# An antibody Fv against a cyanobacterial nucleotidyl transferase domain

The surface covered by this antibody fragment included a glycine-rich loop, acidic side chains in and near strands, and helices presenting arginines, glutamines and exposed hydrophobic groups. It belonged to a polymerase nucleotidyl transferase domain-containing protein from Cyanobacteriota. All structures and binding effects here were predicted by computation, and none was measured.

Target sequence: MLRWPEPHQVLRQVETWAAEQAARVPSLERVAVFGSYGRGQAGVGSDLDLLLIDAHASGSQQERLLLWPLERLPLSCDALVLTPAEHSALLAEGSRFAGELRRDVRWVWPRRS

Starting Fv: VH: QVQLQESGPGLVKPSETLSLTCTVSGMSVSHHNLHWVRQAPGKGLEWLGVILNNGNTEYNTPFTSRLTISVDTSKNQFSLKLSSVTAADTAVYYCARGTSTRTNHWGQGTLVTVSS VL: EIVLTQSPDFQSVTPKEKVTITCRASQSVSITLHWYQQKPDQSPKLLIKHADVLESGIPSRFSGSGSGTDFTLTINSLEAEDAATYYCQQSVQGEATFGQGTKLEIK

The predicted pose of the binder on its target:
């Protein structure tokens, strides 16, 4: 019987992946999950939603995503890549999506020391 | 392969409750955000609501008093009930899955007509 | 309530032509704006998410742009199969709102 990976194993793989990307792309500042993984409610078939904060991100989201090898992660995922300024501006809006990000974001990299 | 299929009566009388079921295969309903969207004949898309993978529901404001979305994990189904229907509720009804805010996989849709 | 106004409502187009559809929100939706395609007698299909990211399997001739209130869907070299109605969608408030739709037909 095939098994869906345990949620905290997925989170550790995201952290490891993020550390590898930060070594390759030093402008990467933070990586989070949100959605069901951010809420701690992920299970079989849950999507992986990522938020990357990259100080030098530029261009469209589609162009930004080309820099990041998301296919190396254990699940299919949906990612947003924002600069720190874009992230702050998004959170300052009274939108439902900004609300979701404020409630459900779990920062997985860098590690807290 | 994920499939969503709407089912239910195609004709409902005014003032009664419209009840639809979406049968899901290829995934578990308990781990996904599941939406209902409708489209009146010749008109645009109207989002009705979502049931999140934690069981919480969010309904489009005009429907909050009439709409119930629920899940039956034992049958791998989720459902819509819309009470006190009128002719304005005549539409093709779609079930779909996605994030809490958008949909990326849709059923075929089923026409429900509200008529005397 | 956020109202999404698409332009044009209808356009007759020629294959190979570049086609631009706009969506204007009555207040800012940031990048939380998505585009759907609905071919005649079919279910809608997600084309573009977060203003400019193509959904998997969508041809590269489709692109999106914009943020805030003004958004654009572009089809760079129209194909006959692109005849459809296109909807923008936001979910900034509890009402997930669709635009009224833009119908493209082949001349």
């Amino acid at each position: 019987m095939l098994r869906w990976p345990e949620p905290h194993q997925v989170l550790r793989q995201v952290e490891t992946w993020a550390a590898e990307q930060a070594a390759r792309v030093p402008s990467l500042e933070r990586v989070a999950v949100f959605g069901s993984y951010g809420r701690g409610q992920a299970g079989v078939g849950s999507d992986l939603d990522l938020l990357l904060i990259d100080a030098h991100a530029s261009g469209s989201q589609q162009e930004r995503l080309l820099l990041w090898p998301l296919e190396r992660l254990p699940l299919s995922c949906d990612a947003l890549v924002l600069t720190p300024a874009e992230h702050s501006a998004l959170l300052a809006e009274g939108s439902r999506f900004a609300g979701e990000l404020r409630r459900d974001v779990r920062w997985v990299w860098p590690r807290r020391s | 392969q994920v499939q969503l299929q709407e089912s239910g009566p195609g004709l409902v009388k005014p003032s009664e409750t419209l009840s639809l079921t979406c049968t899901v295969s290829g995934m578990s309903v308990s781990h996904h955000n599941l939406h209902w969207v409708r489209q009146a004949p010749g008109k645009g898309l109207e989002w009705l609501g979502v049931i999140l993978n934690n069981g919480n529901t969010e309904y489009n404001t005009p429907f909050t008093s009439r709409l119930t979305i629920s899940v039956d994990t034992s049958k791998n189904q989720f459902s819509l009930k819309l009470s006190s229907v009128t002719a304005a509720d005549t539409a093709v009804y779609y079930c779909a899955r996605g994030t809490s805010t958008r949909t990326n996989h849709w059923g075929q849709g089923t026409l429900v007509t509200v008529s005397s | 309530e956020i109202v999404l106004t698409q332009s044009p409502d209808f356009q007759s187009v020629t294959p190979k032509e570049k086609v631009t559809i706009t969506c204007r929100a009555s207040q800012s939706v940031s990048i939380t704006l998505h585009w759907y395609q609905q071919k005649p007698d079919q279910s809608p299909k997600l084309l573009i998410k977060h203003a400019d990211v193509l959904e998997s399997g969508i041809p590269s001739r489709f692109s999106g742009s914009g943020s805030g209130t003004d958004f654009t869907l572009t089809i760079n070299s129209l194909e006959a199969e692109d005849a459809a109605t296109y909807y923008c969608q936001q979910s900034v408030q509890g009402e997930a709102t669709f635009g009224q739709g833009t119908k493209l037909e082949i001349k």

Binder residues carry the label VH or VL, and all others belong to the target. Numbering runs sequentially along each chain and follows no antibody scheme. Each mutant was built on the best design up to that point, called the reference, and compared with it.

## The helical patches around target Phe97 and Arg39

The VL T32L mutant was predicted to gain affinity for the target, and it became the reference. In CDR-L1, both threonine and leucine rested against target Phe97. Leucine is larger and wholly nonpolar, so it probably made a better partner for the aromatic ring. VH Trp47 also came into contact with target Arg96.

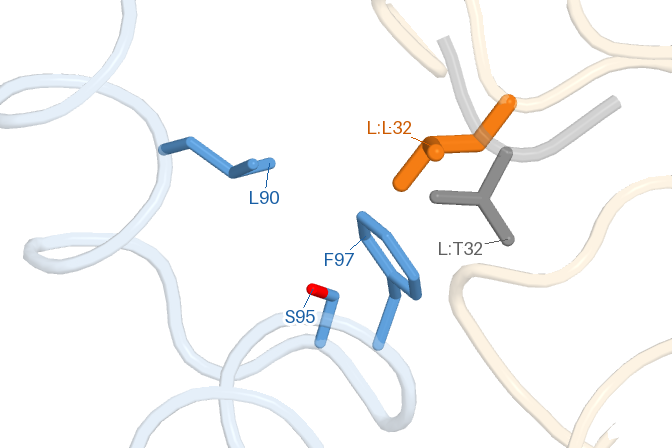
VL T32L with target Leu90, Ser95 and Phe97, showing the old side chain in gray, the new one in orange and the target residues in blue. Throughout, dashed lines are the polar contacts of just the one model drawn; the text counts only contacts that most of the models share.

For VH N53R with VH T99V, predicted affinity was diminished, and the pair was dropped. VH Asn53, in CDR-H2, had hydrogen-bonded to target Arg39. Arginine reached a salt bridge with target Asp104 but brought positive charge close to Arg39 and Arg103, while VH position 99 only grazed the target before and after. Repulsion was a plausible cause, although neither change was tested alone.

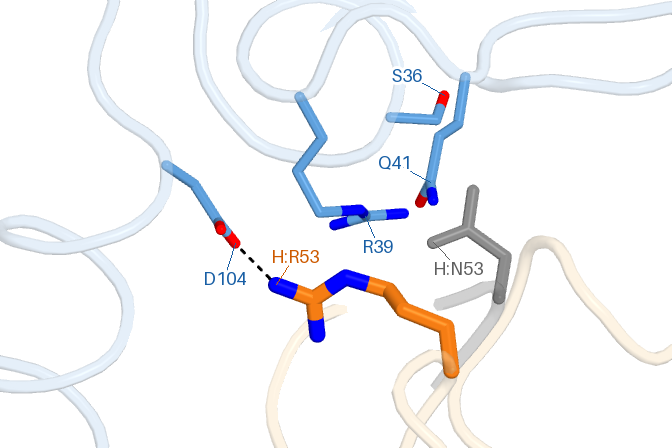
VH N53R with target Ser36, Arg39, Gln41 and Asp104.

## CDR-L2 at target Gln61 and Gln62, and the contacts around Arg96

VH E58K with VL D52R rendered the modelled binder far less potent at binding, and neither was kept. VH Glu58 had formed salt bridges with target Arg96 and Arg103, and VL Asp52 had hydrogen-bonded to the backbone of target Gln61 and Gln62. The mutant could not be placed reliably on the target. Either charge reversal could have been responsible.

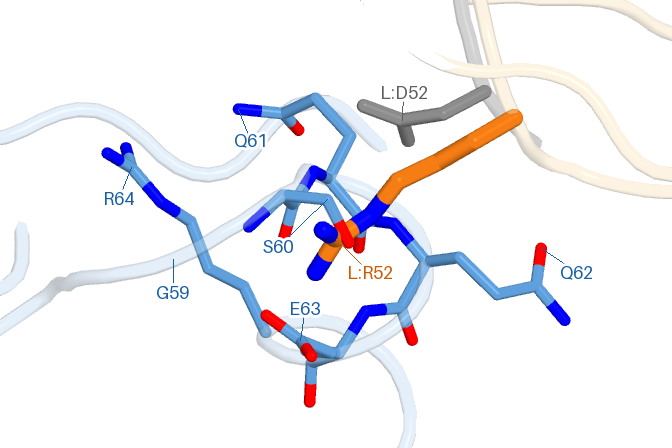
VL D52R, laid onto the earlier design's pose, with target Gly59 through Arg64.

The binder bearing VL V53T was expected to engage the target less tightly than the reference, so valine stayed. Valine had nestled against target Gln61 and Leu65, whereas threonine hardly met them, and VH His31 and VH Ser100 lost hydrogen bonds elsewhere. These side chains have similar shapes, which suggested that trading a methyl for a hydroxyl spoiled a small hydrophobic contact.

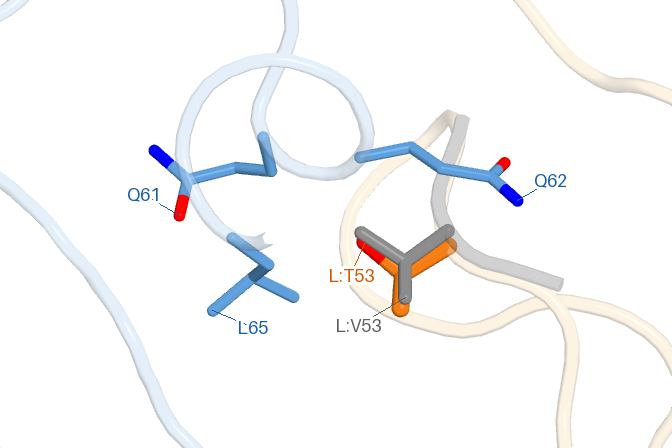
VL V53T with target Gln61, Gln62 and Leu65.

Under VH T101A with VL L32R, computed binding was far worse, and the reference stood. VH Thr101 had lain against target Arg96 and Phe97, and VL Leu32 against the same ring. No dependable complex emerged. Trimming one neighbor of Phe97 while charging another may have undone that patch, but their separate effects were unknown.

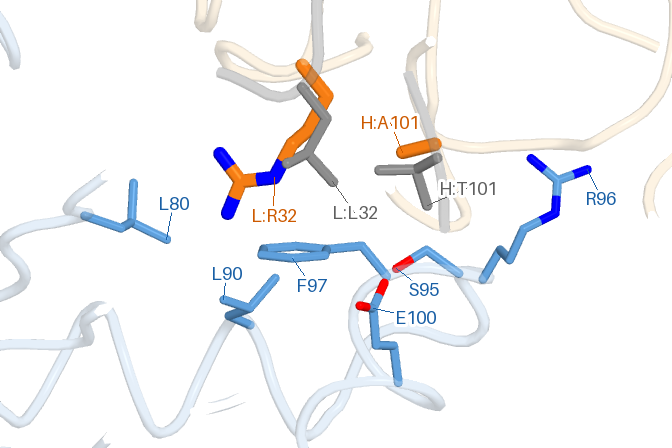
VL L32R and VH T101A with target Leu80, Leu90, Ser95, Arg96, Phe97 and Glu100.

The VL D52N mutant was predicted to lose affinity and was set aside. Asparagine preserved the hydrogen bonds to the backbone of target Gln61 and Gln62 and the contact with Ser60, but lost the packing against Gln61. These glutamines sit at the start of a helix, where exposed backbone NH groups generally favor a negative partner. A neutral amide probably served them less well.

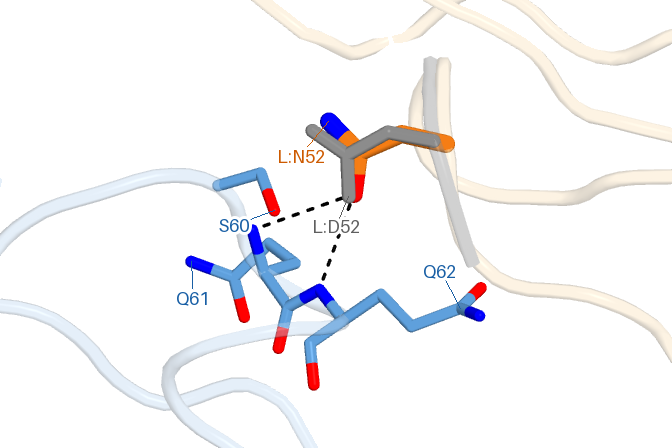
VL D52N with target Ser60, Gln61 and Gln62.

For VL D52L, predicted affinity was greatly diminished, and the change was discarded. The model gave no trustworthy binding position. A leucine side chain cannot accept the hydrogen bonds that aspartate did, so it may have covered the target's polar backbone without satisfying it.

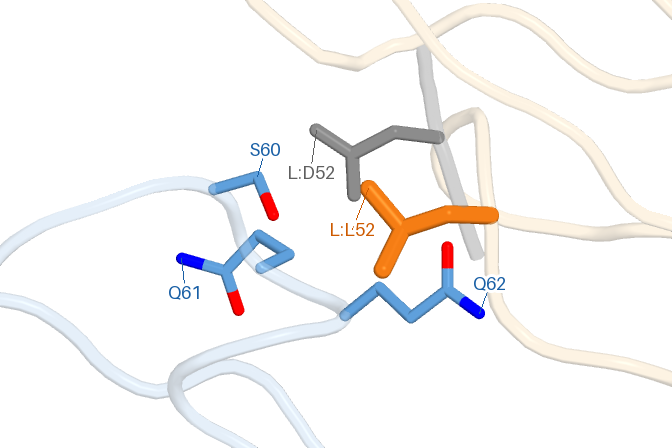
VL D52L with target Ser60, Gln61 and Gln62.

VL D52P made the binder far less potent in predicted binding, so aspartate remained. Again the mutant's placement was uncertain. Proline also lacks a side-chain acceptor for target Gln61 and Gln62, and its ring may additionally have distorted CDR-L2.

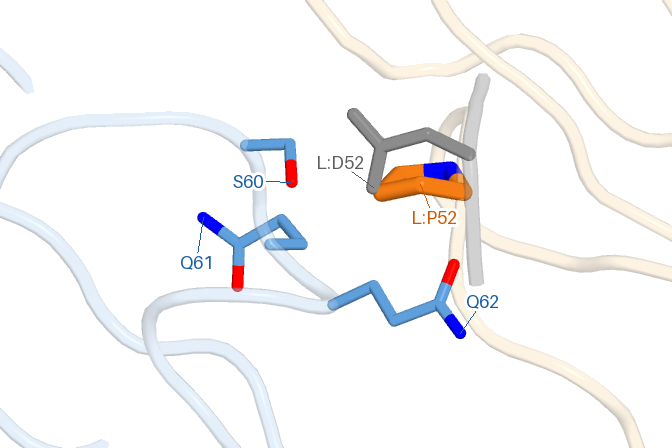
VL D52P with target Ser60, Gln61 and Gln62.

## Target Asp78 and the helix bearing Arg96

The binder bearing VL K49N was modelled as engaging the target about as tightly as the reference, which was retained. The framework lysine had formed a salt bridge with target Asp78, whereas asparagine made no lasting contact. Elsewhere, VH Ser100 met target Phe34 and other VH contacts lapsed. The bridge apparently contributed little on balance, perhaps because VH Arg102 also paired with Asp78.

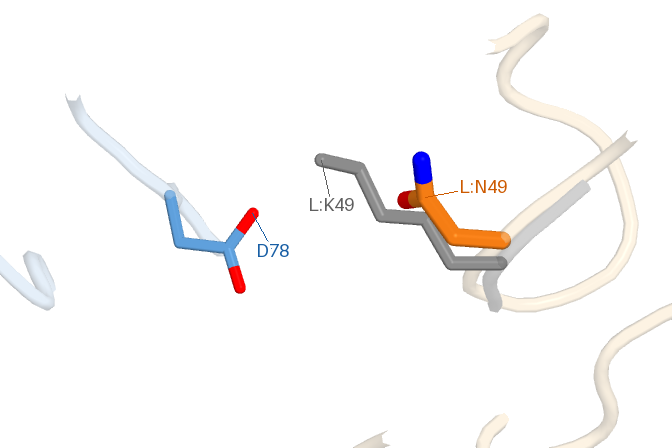
VL K49N with target Asp78.

Under VL S91D, predicted binding was better, and this mutant became the reference. The CDR-L3 serine had only brushed target Arg96 and Phe97. Aspartate formed a salt bridge with Arg96 and hydrogen-bonded to it through its own backbone. Charge pairing probably helped, but the pose also shifted, bringing VH His31 and VH Asn53 into new contacts with target Arg39, so the gain need not have been local.

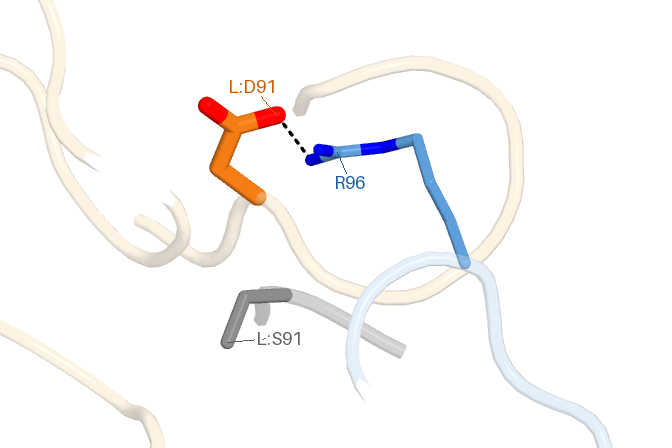
VL S91D with target Arg96.

The VH N33Y mutant was expected to lose affinity and was not adopted. The CDR-H1 asparagine had scarcely reached target Glu100, while tyrosine leaned on it and hydrogen-bonded to target Asp104. Among other rearrangements, VH Ser100 left target Phe97 and VH Asn104 lost its hydrogen bond to target Asp47. Accommodating the ring may have cost more than its new contacts returned.

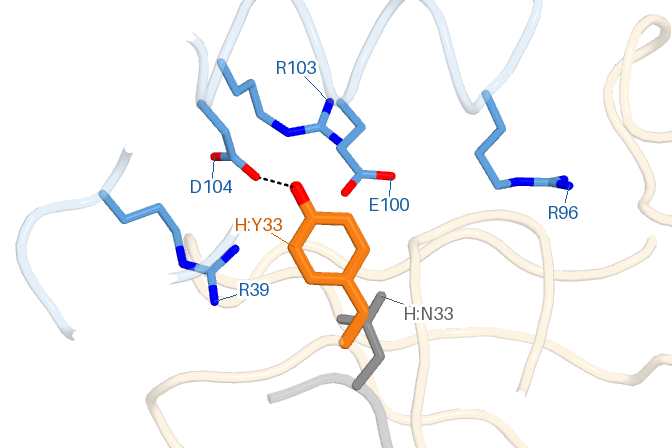
VH N33Y with target Arg39, Arg96, Glu100, Arg103 and Asp104.

For VL Q93G, computed affinity was roughly retained, and the reference kept its glutamine. That side chain had touched target Ser95, and glycine offered no stable contact in its place. This CDR-L3 contact therefore seemed dispensable.

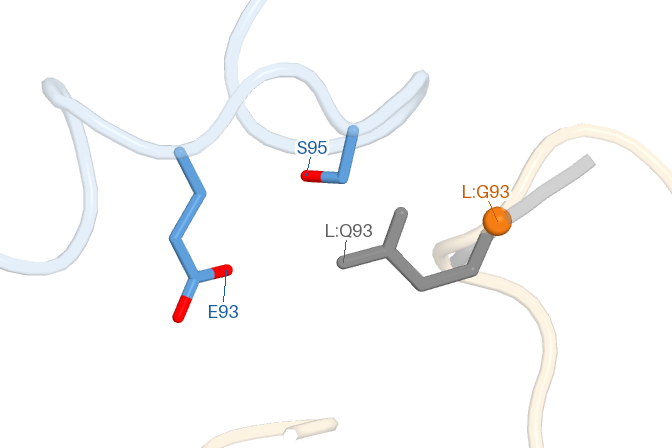
VL Q93G with target Glu93 and Ser95.

VH R102Y left the binder about equally potent in predicted binding and was not carried forward. The CDR-H3 arginine had formed a salt bridge with target Asp78, whereas tyrosine lay against that residue and hydrogen-bonded to it. A neutral donor with some packing could apparently stand in for the charge pair.

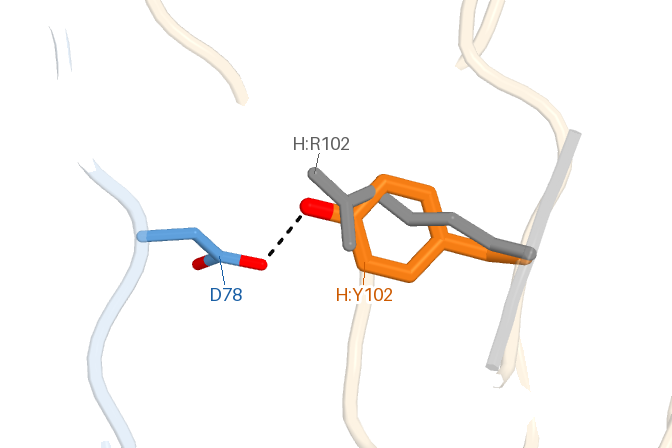
VH R102Y with target Asp78.

## Target Ser36 to Gly45, and the VL side of the interface

The binder bearing VH N53D and VL E95T was predicted to engage the target more tightly, and both changes entered the reference. VH Asn53 had by then simply rested against target Arg39. Aspartate formed a salt bridge with it, hydrogen-bonded to target Ser36, and fitted against Ser36 and Gln41. VL position 95 had no persistent contact before or after. The aspartate was the likelier contributor, consistent with the earlier result for arginine there, but removing the VL charge could also have mattered.

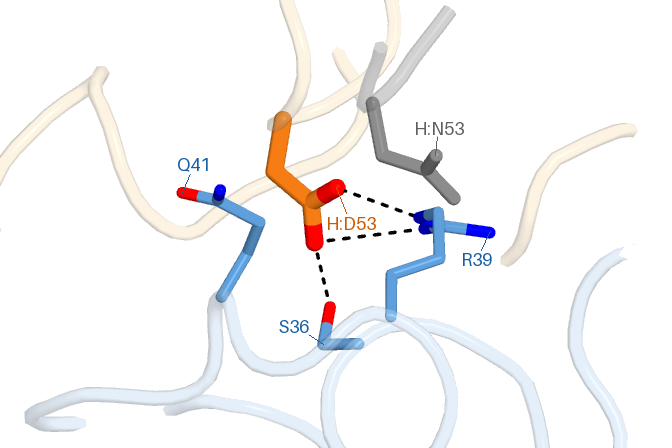
VH N53D, with the old binder laid onto the new pose, beside target Ser36, Arg39 and Gln41.

Under VL D91N with VL Q93N, modelled binding was worse, and both were dropped. In this reference, VL Asp91 only skimmed target Arg96 and Phe97, and asparagine lost even that. VL Asn93 came just within reach of target Ser95 and Arg96, where glutamine had held no contact. These faint differences explained little. The cost may have arisen farther away, since VH Asp53 lost its hydrogen bond to target Ser36 and VH Thr101 left target Arg96.

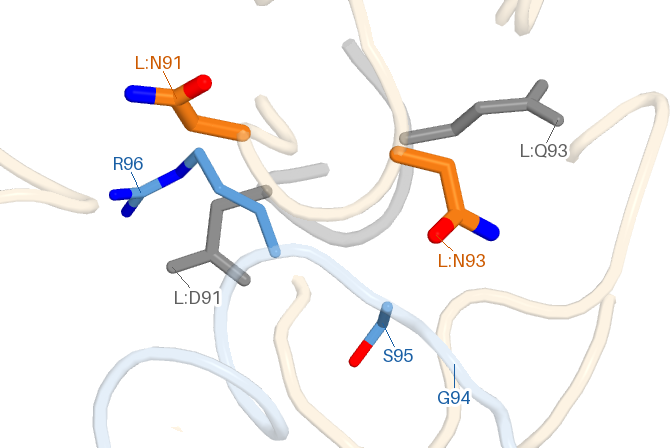
VL D91N and VL Q93N with target Gly94, Ser95 and Arg96.

The mutant combining VH M27T and VH S30D was predicted to keep about the same affinity, leaving the reference unchanged. VH Met27 had lightly touched target Val44 and Gly45, and threonine added a hydrogen bond to the Val44 backbone. VH position 30 stayed at the fringe of target Gln41. The new bond may merely have replaced one to water, or the changes may have offset each other.

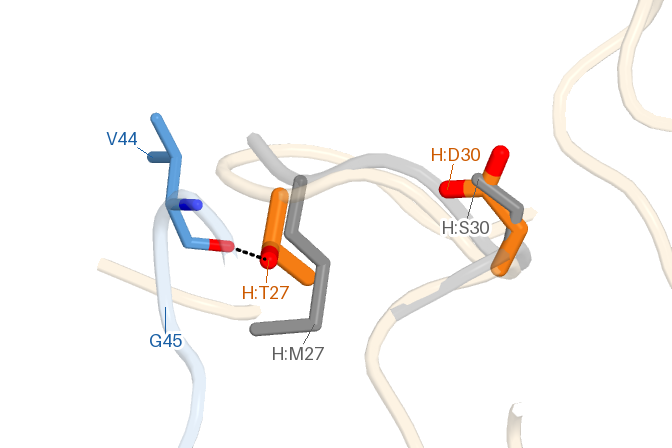
VH M27T and VH S30D with target Val44 and Gly45.

For VH N33D with VL D52Y, expected affinity was sharply diminished, and neither was kept. In the reference, VH Asn33 hydrogen-bonded to target Arg39, and VL Asp52 held the backbone of target Gln61 and Gln62. The mutant had no reliable bound arrangement. The single changes at VL position 52 cast suspicion on the tyrosine, although the VH change could not be excluded.

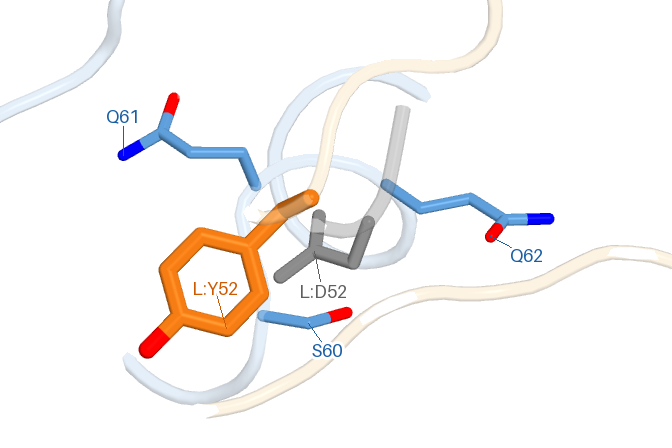
VL D52Y with target Ser60, Gln61 and Gln62.

VH S30R with VL D91S rendered the binder more potent in predicted binding, and this mutant became the reference. VH Arg30, like the serine before it, only grazed target Gln41. The restored VL Ser91 brushed target Phe97 and gave up aspartate's marginal contact with Arg96. Nearby, VL Val92 gained a backbone-to-backbone hydrogen bond with Phe97 and left target Ser95, while VL Thr95 met Arg96 and VH Thr101 left it. CDR-L3 may have settled more favorably, but the changed residues' own contacts did not explain the gain, and neither could be credited alone.

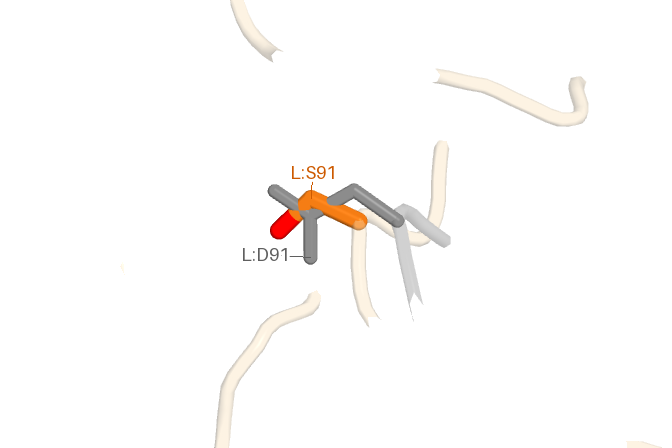
VL D91S, with no target residue near enough to be drawn.

## The interface as a whole

That mutant was the best design overall, with far better predicted binding than the start and a confidently modelled interface. It carried VH S30R, VH N53D, VL T32L and VL E95T, while VL position 91 had returned to serine.

Final Fv: VH: QVQLQESGPGLVKPSETLSLTCTVSGMSVRHHNLHWVRQAPGKGLEWLGVILDNGNTEYNTPFTSRLTISVDTSKNQFSLKLSSVTAADTAVYYCARGTSTRTNHWGQGTLVTVSS VL: EIVLTQSPDFQSVTPKEKVTITCRASQSVSILLHWYQQKPDQSPKLLIKHADVLESGIPSRFSGSGSGTDFTLTINSLEAEDAATYYCQQSVQGTATFGQGTKLEIK

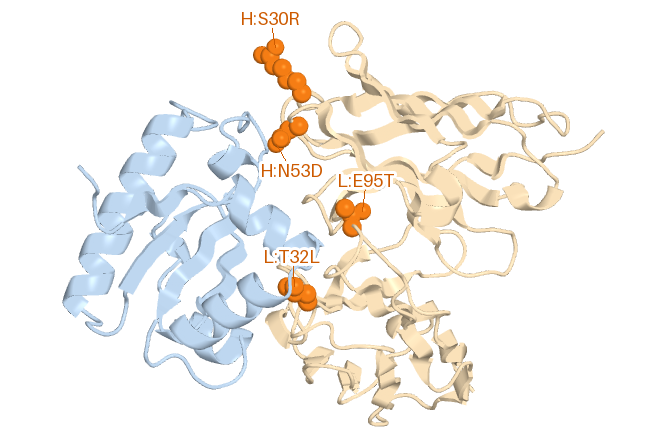
The whole final complex, with the target in pale blue, the binder in pale orange and the side chains that differ from the start as orange spheres.

The predictions favored aspartate at VL position 52 most clearly, facing the backbone of target Gln61 and Gln62. Even asparagine fell short, and leucine and proline were far worse. They also favored nonpolar side chains on the hydrophobic spots, with VL Leu32 against target Phe97 and VL Val53 against target Leu65.

Opposite the target's arginines, the favored design placed acids, VH Asp53 at Arg39 and VH Glu58 at Arg96, although the evidence for both came from paired changes. An acid at VL position 91 helped in one setting but was dispensable later. VH His31 and VH His32 lay along the glycine-rich loop and VH Arg97 paired with target Asp47, but none of these was varied. The partners of target Asp78 were more forgiving, as VL Lys49 and VH Arg102 each tolerated a replacement.

The predictions argued against tyrosine at VH position 33 and, less certainly, against positive charge at VH positions 53 and 58 or VL position 32. Overall, they favored a binder that offered a carboxylate to the start of the Gln61 helix, nonpolar cover to the target's exposed hydrophobic groups, and acidic partners to its arginines.